The target is the bacterial glycine cleavage system H protein.

Target sequence: MEIPEDLFYTEEHEWIRRVADDRVRIGITDYAQDQLGDVVYVELPTEGKRVAKEDLVVEIESTKSVGEVYAPFSGSIVAVNQAVADSPELVNSSPYGEGWLVEIEVQGEFSTEGLLDSTAYRELTE

Starting minibinder: MSRVEELALEFERILERFRAAGRSDEEAAEEFYEELLRRGVGNEEAMEIIKEMLKRFPQYKDAILLFFRAYRDLMQEEERRAR

Structure prediction before any mutation:
Amino acid sequence: MEIPEDLFYTEEHEWIRRVADDRVRIGITDYAQDQLGDVVYVELPTEGKRVAKEDLVVEIESTKSVGEVYAPFSGSIVAVNQAVADSPELVNSSPYGEGWLVEIEVQGEFSTEGLLDSTAYRELTE
Amino acid sequence: MSRVEELALEFERILERFRAAGRSDEEAAEEFYEELLRRGVGNEEAMEIIKEMLKRFPQYKDAILLFFRAYRDLMQEEERRAR
């Protein structure tokens, strides 16, 4: 299982990439896409939507189950990956790259409190 | 034209026919499910057909997802009974 060392993670199998001081990109991990199976449909939020920490922001429907992606920070949805809506298999084939889901402009200061680094996430999935 | 493509087009025809007759998308989904049974379509092929439907007919997304979710529920029910 691939677990990039330059990302932060949640216990819900989301990865977080800081792309600017107050902006993060979010997707699901390689482990999560493998557990879900073939992704058939991704419901993305509307750009501009305000979210609170732990709000549901993306639903991923697979042949086997439903994956739910929650906001790791309060803020606003500032980008969605339309390519994933058009080609949901990108979540399976490129979870850390082309399969990214949303970007959030974080309300307040970015903090890693409560997030996992790659070492801690690896221990979670073992 | 593959059978997957042919049956994706058949869903569109059924959906449009039922809507034109004032019938629900649920009824259209039931009719399509019976067509897949008549054709001997297995679960893997049905998933390929659903993916093709979503690709070809994004305008009918809600009706297609209604069918997909119902189909997935049936697969899960059958798996529980087989245990």
């Amino acid at each position: 299982m691939e677990i990039p060392e330059d990302l932060f993670y949640t216990e819900e199998h989301e990865w977080i990439r800081r792309v600017a001081d107050d902006r993060v990109r979010i997707g699901i991990t390689d482990y999560a896409q493998d557990q879900l199976g073939d992704v058939v449909y991704v419901e993305l939020p509307t750009e501009g939507k305000r979210v609170a920490k732990e709000d549901l922001v993306v639903e991923i429907e697979s042949t086997k189950s439903v994956g739910e992606v929650y906001a790791p920070f309060s803020g606003s949805i500032v980008a969605v990956n339309q390519a994933v809506a058009d080609s949901p298999e990108l979540v399976n084939s490129s979870p850390y790259g082309e399969g990214w889901l949303v970007e959030i402009e974080v309300q307040g200061e970015f903090s890693t409190e409560g997030l996992l680094d790659s070492t801690a996430y690896r221990e979670l999935t073992e | 034209m593959s059978r997957v493509e042919e049956l994706a087009l058949e869903f569109e025809r059924i959906l449009e026919r039922f809507r034109a007759a004032g019938r629900s998308d649920e009824e259209a989904a039931e009719e399509f499910y019976e067509e897949l049974l008549r054709r001997g379509v297995g679960n893997e092929e049905a998933m390929e057909i659903i993916k093709e439907m979503l690709k070809r007919f994004p305008q009918y997304k809600d009706a297609i997802l209604l069918f997909f979710r119902a189909y997935r529920d049936l697969m899960q029910e059958e798996e529980r009974r087989a245990r």

All structures and effects on binding described here are computed predictions, not measurements.

The first variant, A29→I with L54→F, outperforms the starting design in silico. On binder helix 3, L54 lies against target V40, whereas the larger phenylalanine reaches target Y41, and binder R72 also settles against target T63. Position 29, on helix 2, stays off the interface. The aromatic pairing is a plausible source of the gain, though the mutations are not tested separately. Both carry forward in the new incumbent.

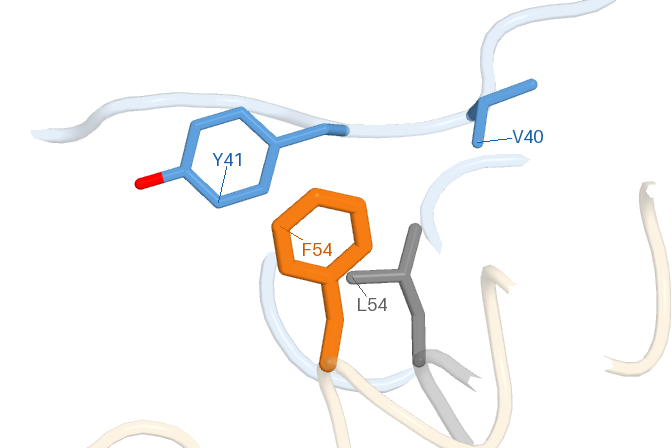
L54→F beside target V40 and Y41, with the old side chain gray, the new one orange and target residues blue. Only one of the repeated predictions is pictured each time, with dashes for its possible hydrogen bonds; only those that persist from model to model count as bonds in the text.

With L65→M, F68→Q and R69→D, all on helix 4, the design ranks far lower and cannot be placed reliably on the target. In the incumbent, L65 rests on target Y41, F68 covers target V40 and E61, and R69 forms a salt bridge with that glutamate. Removing a hydrophobic ring while putting an acid opposite an acid probably undermines this face.

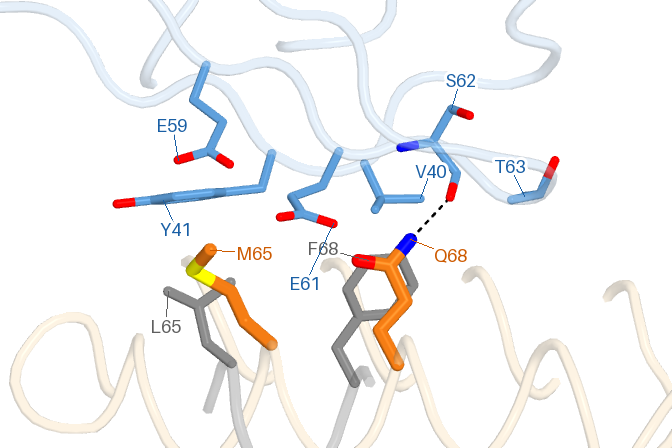
F68→Q and L65→M, with target residues including V40, Y41 and E61.

Predicted affinity falls when K51→R is paired with F68→L. Binder K51 touches target V40 and P88 and pairs with target E89. Arginine adds a hydrogen bond to the target V39 backbone but meets E89 without the salt bridge. Leucine keeps the ring's partners and adds target T63, while binder Q76 loses its hydrogen bond to the target K64 backbone. The polar losses may outweigh the new contacts.

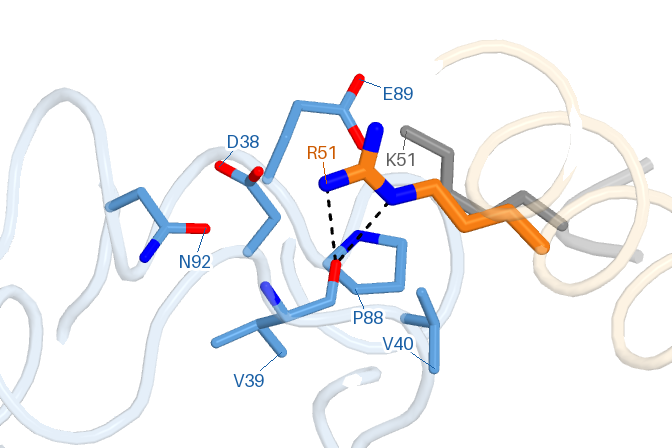
K51→R near target V39, V40, P88 and E89.

The combination of K51→F and M75→L underperforms badly in silico. Phenylalanine only grazes target V40 and P88 and cannot replace the lysine's salt bridge with target E89. On helix 4, position 75 gives up a marginal contact with target T63. Since the methionine does so little at the interface, the missing charge at 51 is the likelier cause.

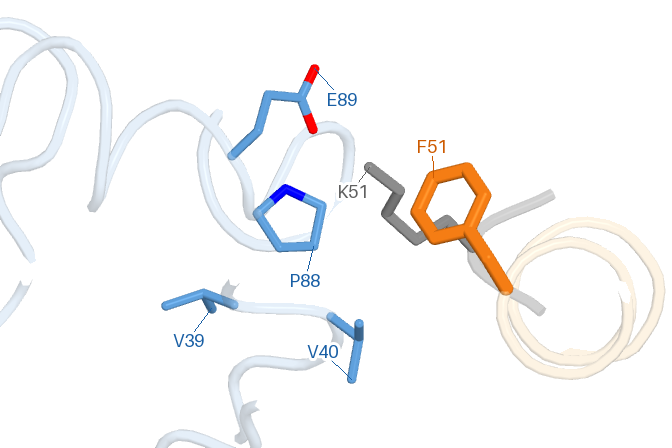
K51→F with target V39, V40, P88 and E89.

A variant carrying N43→D, F54→L and F68→L ranks lower than the incumbent. Neither residue at 43 engages the target steadily, and L54 still reaches target Y41. The clearest loss is at 68, where leucine merely brushes target V40, E61 and S62. Shrinking both aromatic side chains together may leave the interface too loosely filled.

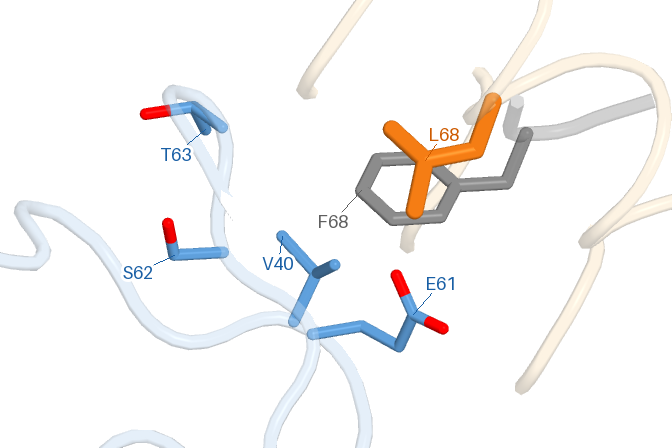
F68→L facing target V40, E61, S62 and T63.

Combining F11→V with F54→L and F68→L is expected to reduce affinity sharply. Binder L54 shifts from target Y41 to V40, and L68 again makes only glancing contact. Position 11, on helix 1, has no lasting contact with the target, so the interface does not explain the size of the drop. A smaller side chain there might weaken the binder's own fold.

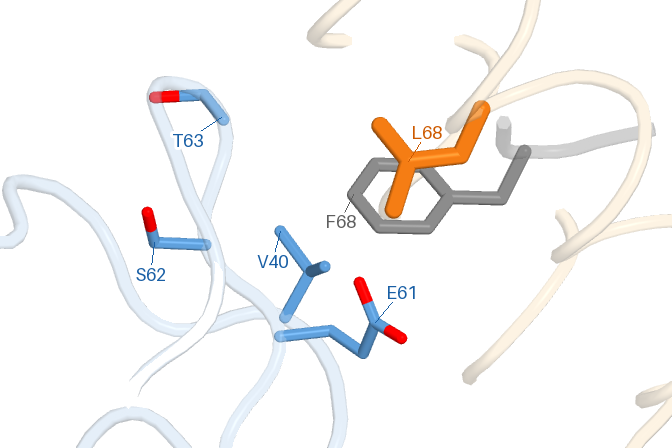
F68→L and the surrounding target V40, E61, S62 and T63.

For V4→L with M53→V, predicted affinity falls steeply, and no dependable binding arrangement emerges. Neither V4 on helix 1 nor M53 on helix 3 holds a steady target contact in the incumbent, so contacts offer no explanation. One possibility is that valine, a poorer helix former than methionine, disturbs the helix that presents binder K51 and F54.

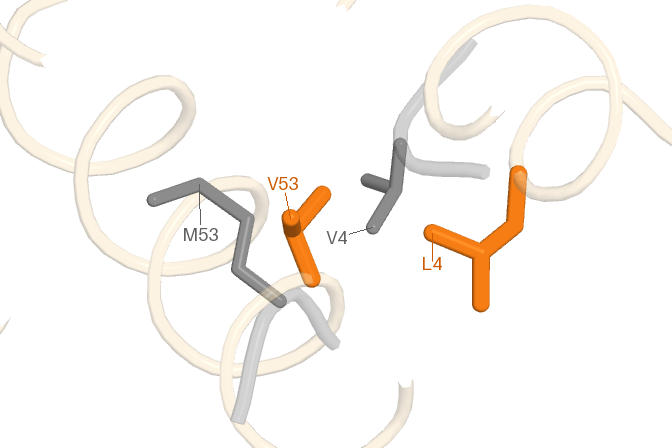
V4→L and M53→V laid onto the incumbent's pose, with no target residue near enough to draw.

Together, I29→F, K51→R and K55→R are expected to enhance affinity. Here R51 donates a hydrogen bond to the target V39 backbone while retaining both contact with target V40 and the salt bridge to target E89. R55 bonds to the backbone of target D86, which lysine scarcely reaches. Elsewhere, binder F68 gains target S62 and binder M75 gains target T63, although binder L65 leaves target Y41.

Arginine's reach and capacity for hydrogen bonding seem to suit this region, but an indirect contribution from F29, still off the interface, cannot be excluded. All three mutations enter the incumbent.

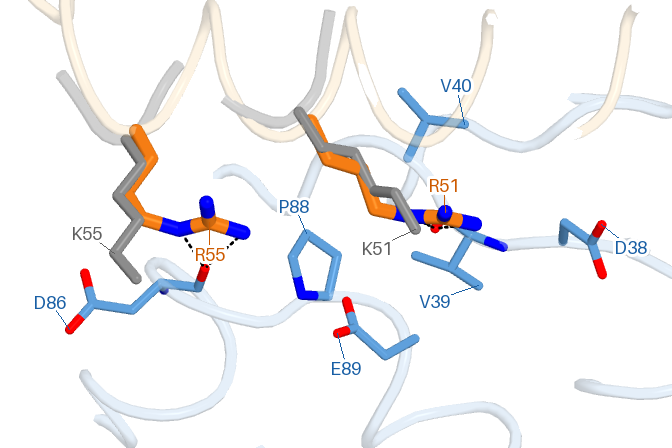
K51→R and K55→R, with target residues including V39, V40, D86 and E89.

The pair R51→K and M53→R ranks far lower, with no trustworthy model of the complex. It removes the arginine that engages target V39, V40 and E89, yet earlier incumbents dock with lysine there. Suspicion therefore falls on replacing binder M53, which may support the fold, although that mutation is not isolated.

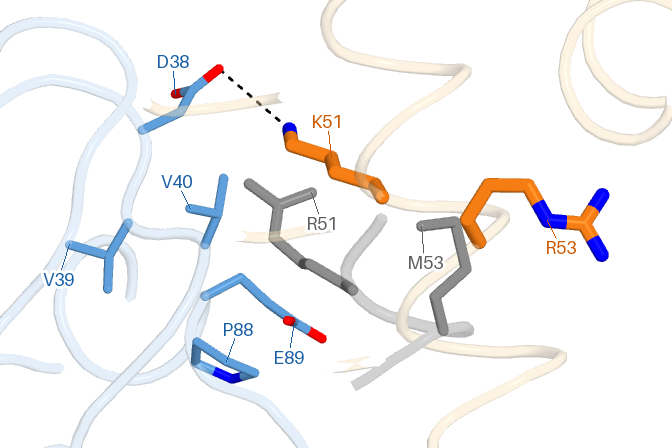
R51→K and M53→R, with target residues including V39, V40 and E89.

With I50→W, K61→R and M75→S, the design underperforms in silico. Tryptophan sits on target V40 just as isoleucine does, gaining no new partner. On helix 4, R61 stays against target Y41 but loses the salt bridge to target E43, and the short S75 no longer reaches target T63. Binder R55 also releases the target D86 backbone. Any of these losses could contribute.

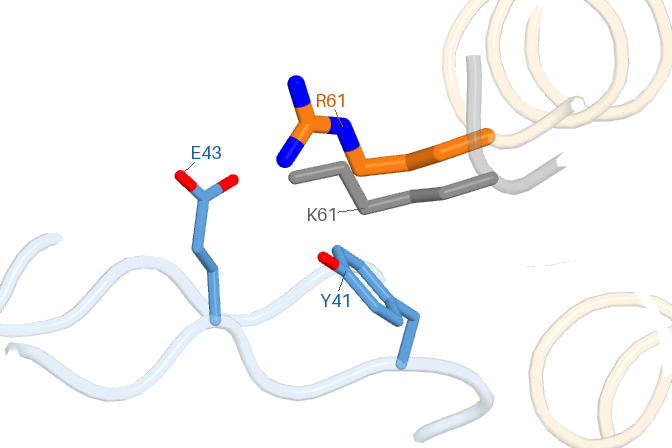
K61→R next to target Y41 and E43.

Predicted affinity falls for the variant combining E34→R, R51→K and F68→L. Lysine keeps target V40 but loses the links to target V39 and E89, and leucine gives up target S62. Binder I50 and R55 also lose their holds on target V40 and D86, respectively. With position 34 away from the interface on helix 2, poorer anchoring of helix 3 is a reasonable reading.

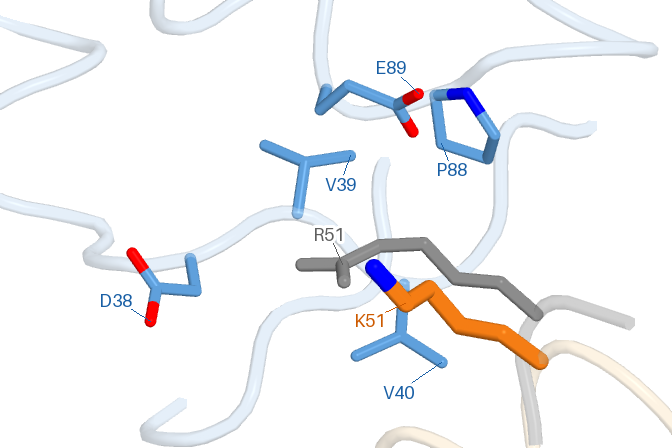
R51→K among target D38, V39, V40, P88 and E89.

When M47→A accompanies F68→L, predicted affinity rises. On helix 3, methionine spans target V40 and T63, whereas alanine sits against target D38. L68 retains target V40 and E61. Binder N43 now forms a hydrogen bond with target T63, and binder L65 returns to target Y41. In exchange, binder R55, K61 and R72 lose polar links to target D86, E43 and S65, respectively.

Every earlier variant with L68 keeps M47 and ranks lower, which suggests that reducing both side chains lets the helices seat differently. Both mutations carry forward in the incumbent.

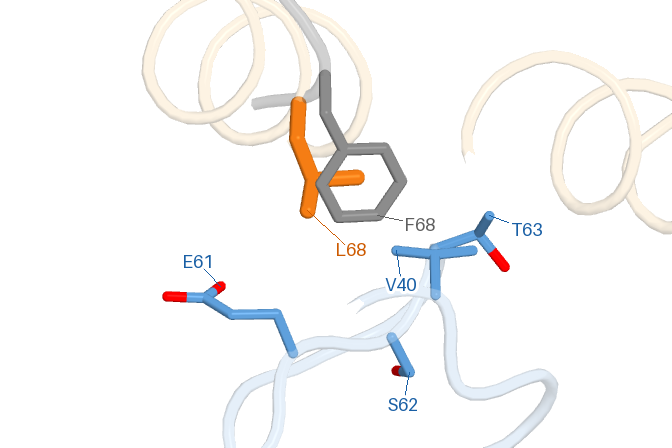
F68→L alongside target V40, E61, S62 and T63.

The mutations F54→I and Y71→S leave the design ranking much lower. Binder F54 bridges target V40 and Y41, but isoleucine touches only the tyrosine. On helix 4, serine cannot reproduce the contact of Y71 with target T63. Binder N43 loses its hydrogen bond too, and L68 leaves target V40 and E61, suggesting that one or both rings help position neighboring contacts.

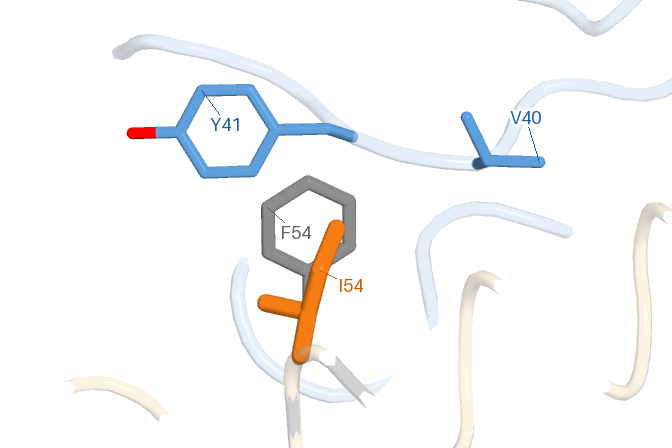
F54→I opposite target V40 and Y41.

A large reduction in affinity is expected from L65→Q with Y71→N. Glutamine trades the leucine's packing against target Y41 and E61 for a hydrogen bond to E61, while asparagine loses touch with target T63. Binder N43 also lets go of that threonine, and binder L68 comes off target V40. The new hydrogen bond appears to be poor compensation for the lost packing.

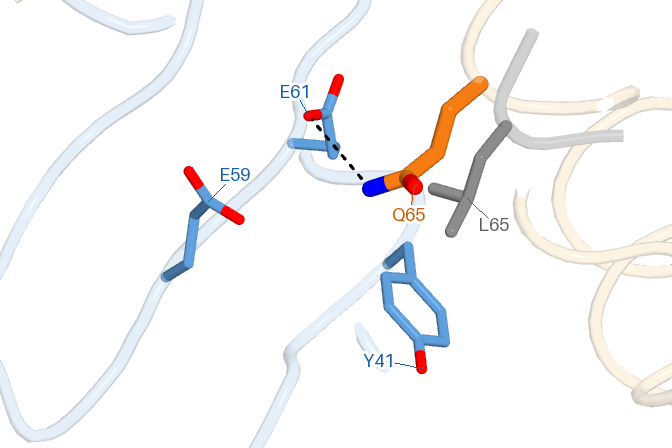
L65→Q near target Y41, E59 and E61.

The variant with E44→R and L68→F underperforms by a wide margin in silico. Arginine at 44 only skims target D38, as glutamate does, so the charge reversal yields no salt bridge. The restored ring adds target S62 and T63, and several polar contacts return along helix 4. However, binder N43 and Y71 lose target T63, and binder F54 loses target V40. The extra bulk may disrupt the seating adopted with A47, though R44 could share the blame.

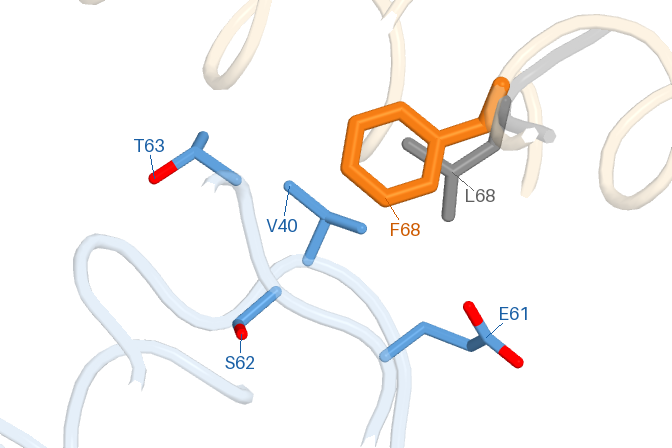
L68→F with target V40, E61, S62 and T63.

Introducing N43→S and K61→F lowers predicted affinity. Serine hovers near target D38 and T63 without the asparagine's hydrogen bond, perhaps because it is too short. Phenylalanine rests on target Y41 as lysine already does, while binder L65 loses its contact with that tyrosine. The ring may simply displace a contact that the interface already has.

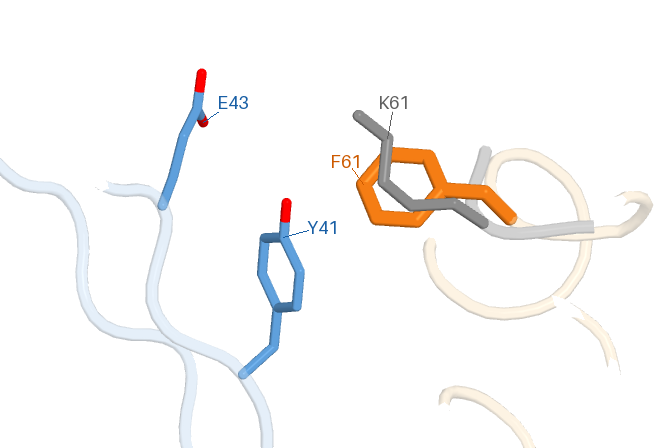
K61→F beside target Y41 and E43.

With E44→D and R51→F, the design ranks far below the incumbent. Aspartate brings a negative charge close to target D38. Phenylalanine lies against target P88 but abandons the arginine's contacts with target V39, V40 and E89. Binder F54 also loses target V40, and binder R69 its salt bridge to target E61. Both variants with F51 fare very poorly, consistent with a need for a basic side chain, although repulsion at 44 may add to the damage here.

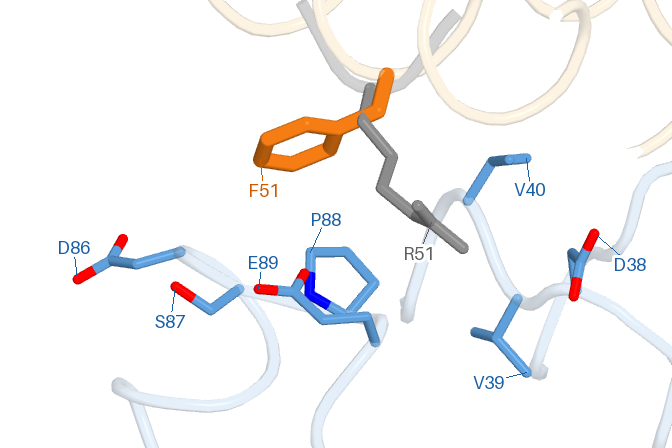
R51→F, with target residues including V39, V40, P88 and E89.

Predicted affinity is essentially unchanged by N43→D, I50→M and F54→L, and the incumbent stays. Aspartate loses the hydrogen bond to target T63, methionine preserves contact with target V40, and leucine keeps only target Y41. Binder E44 now meets target D38 and binder K61 bonds to target Y41, which may offset the losses. Neither N43 nor F54 appears indispensable in this setting.

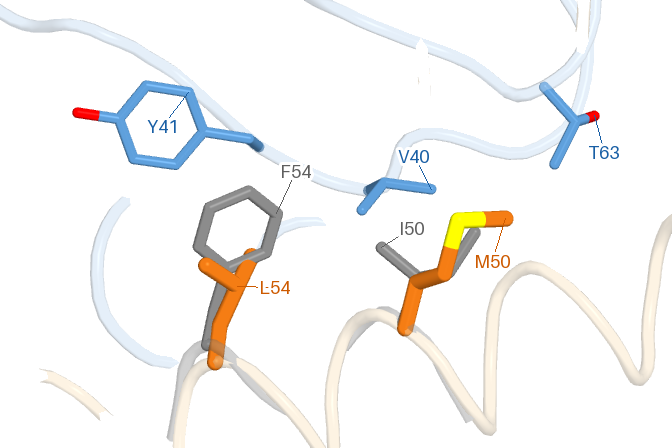
F54→L and I50→M with target V40, Y41 and T63.

The best design overall is the incumbent established by M47→A and F68→L. It ranks far higher than the start and has a confidently predicted interface. Relative to the start, it carries A29→F, M47→A, K51→R, L54→F, K55→R and F68→L.

Final sequence: MSRVEELALEFERILERFRAAGRSDEEAFEEFYEELLRRGVGNEEAAEIIREMFRRFPQYKDAILLFLRAYRDLMQEEERRAR

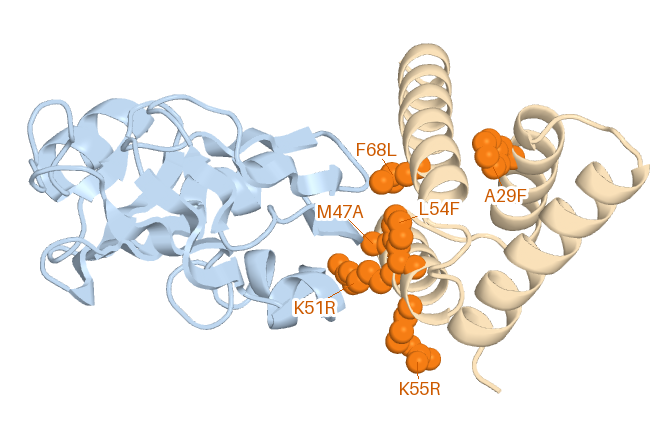
The whole final complex, with the target pale blue, the binder pale orange and side chains that differ from the start as orange spheres.

The predictions favor a binder that covers the target's strand residues V40 and Y41 with hydrophobic side chains from helices 3 and 4. Binder I50, F54, L65 and L68 provide that cover, helped by the long side chain of K61. Around this patch, basic residues meet the target's acids and backbone: binder R51 engages target E89 and V39, binder R69 and R72 pair with target E61, and R72 also bonds to the target S62 backbone. At the target's loop residue T63, binder Y71 supplies an aromatic surface and N43 a hydrogen bond. The favored size depends on context, since L68 appears in an improvement only alongside the small A47.

The predictions disfavor phenylalanine at binder position 51, an acid at 69, and polar replacements at 65, 68 and 71. They also argue for caution with binder F11 and M53, even though neither makes steady contact with the target. Because every mutation is tested in combination, these preferences are inferences, best supported where different variants point the same way.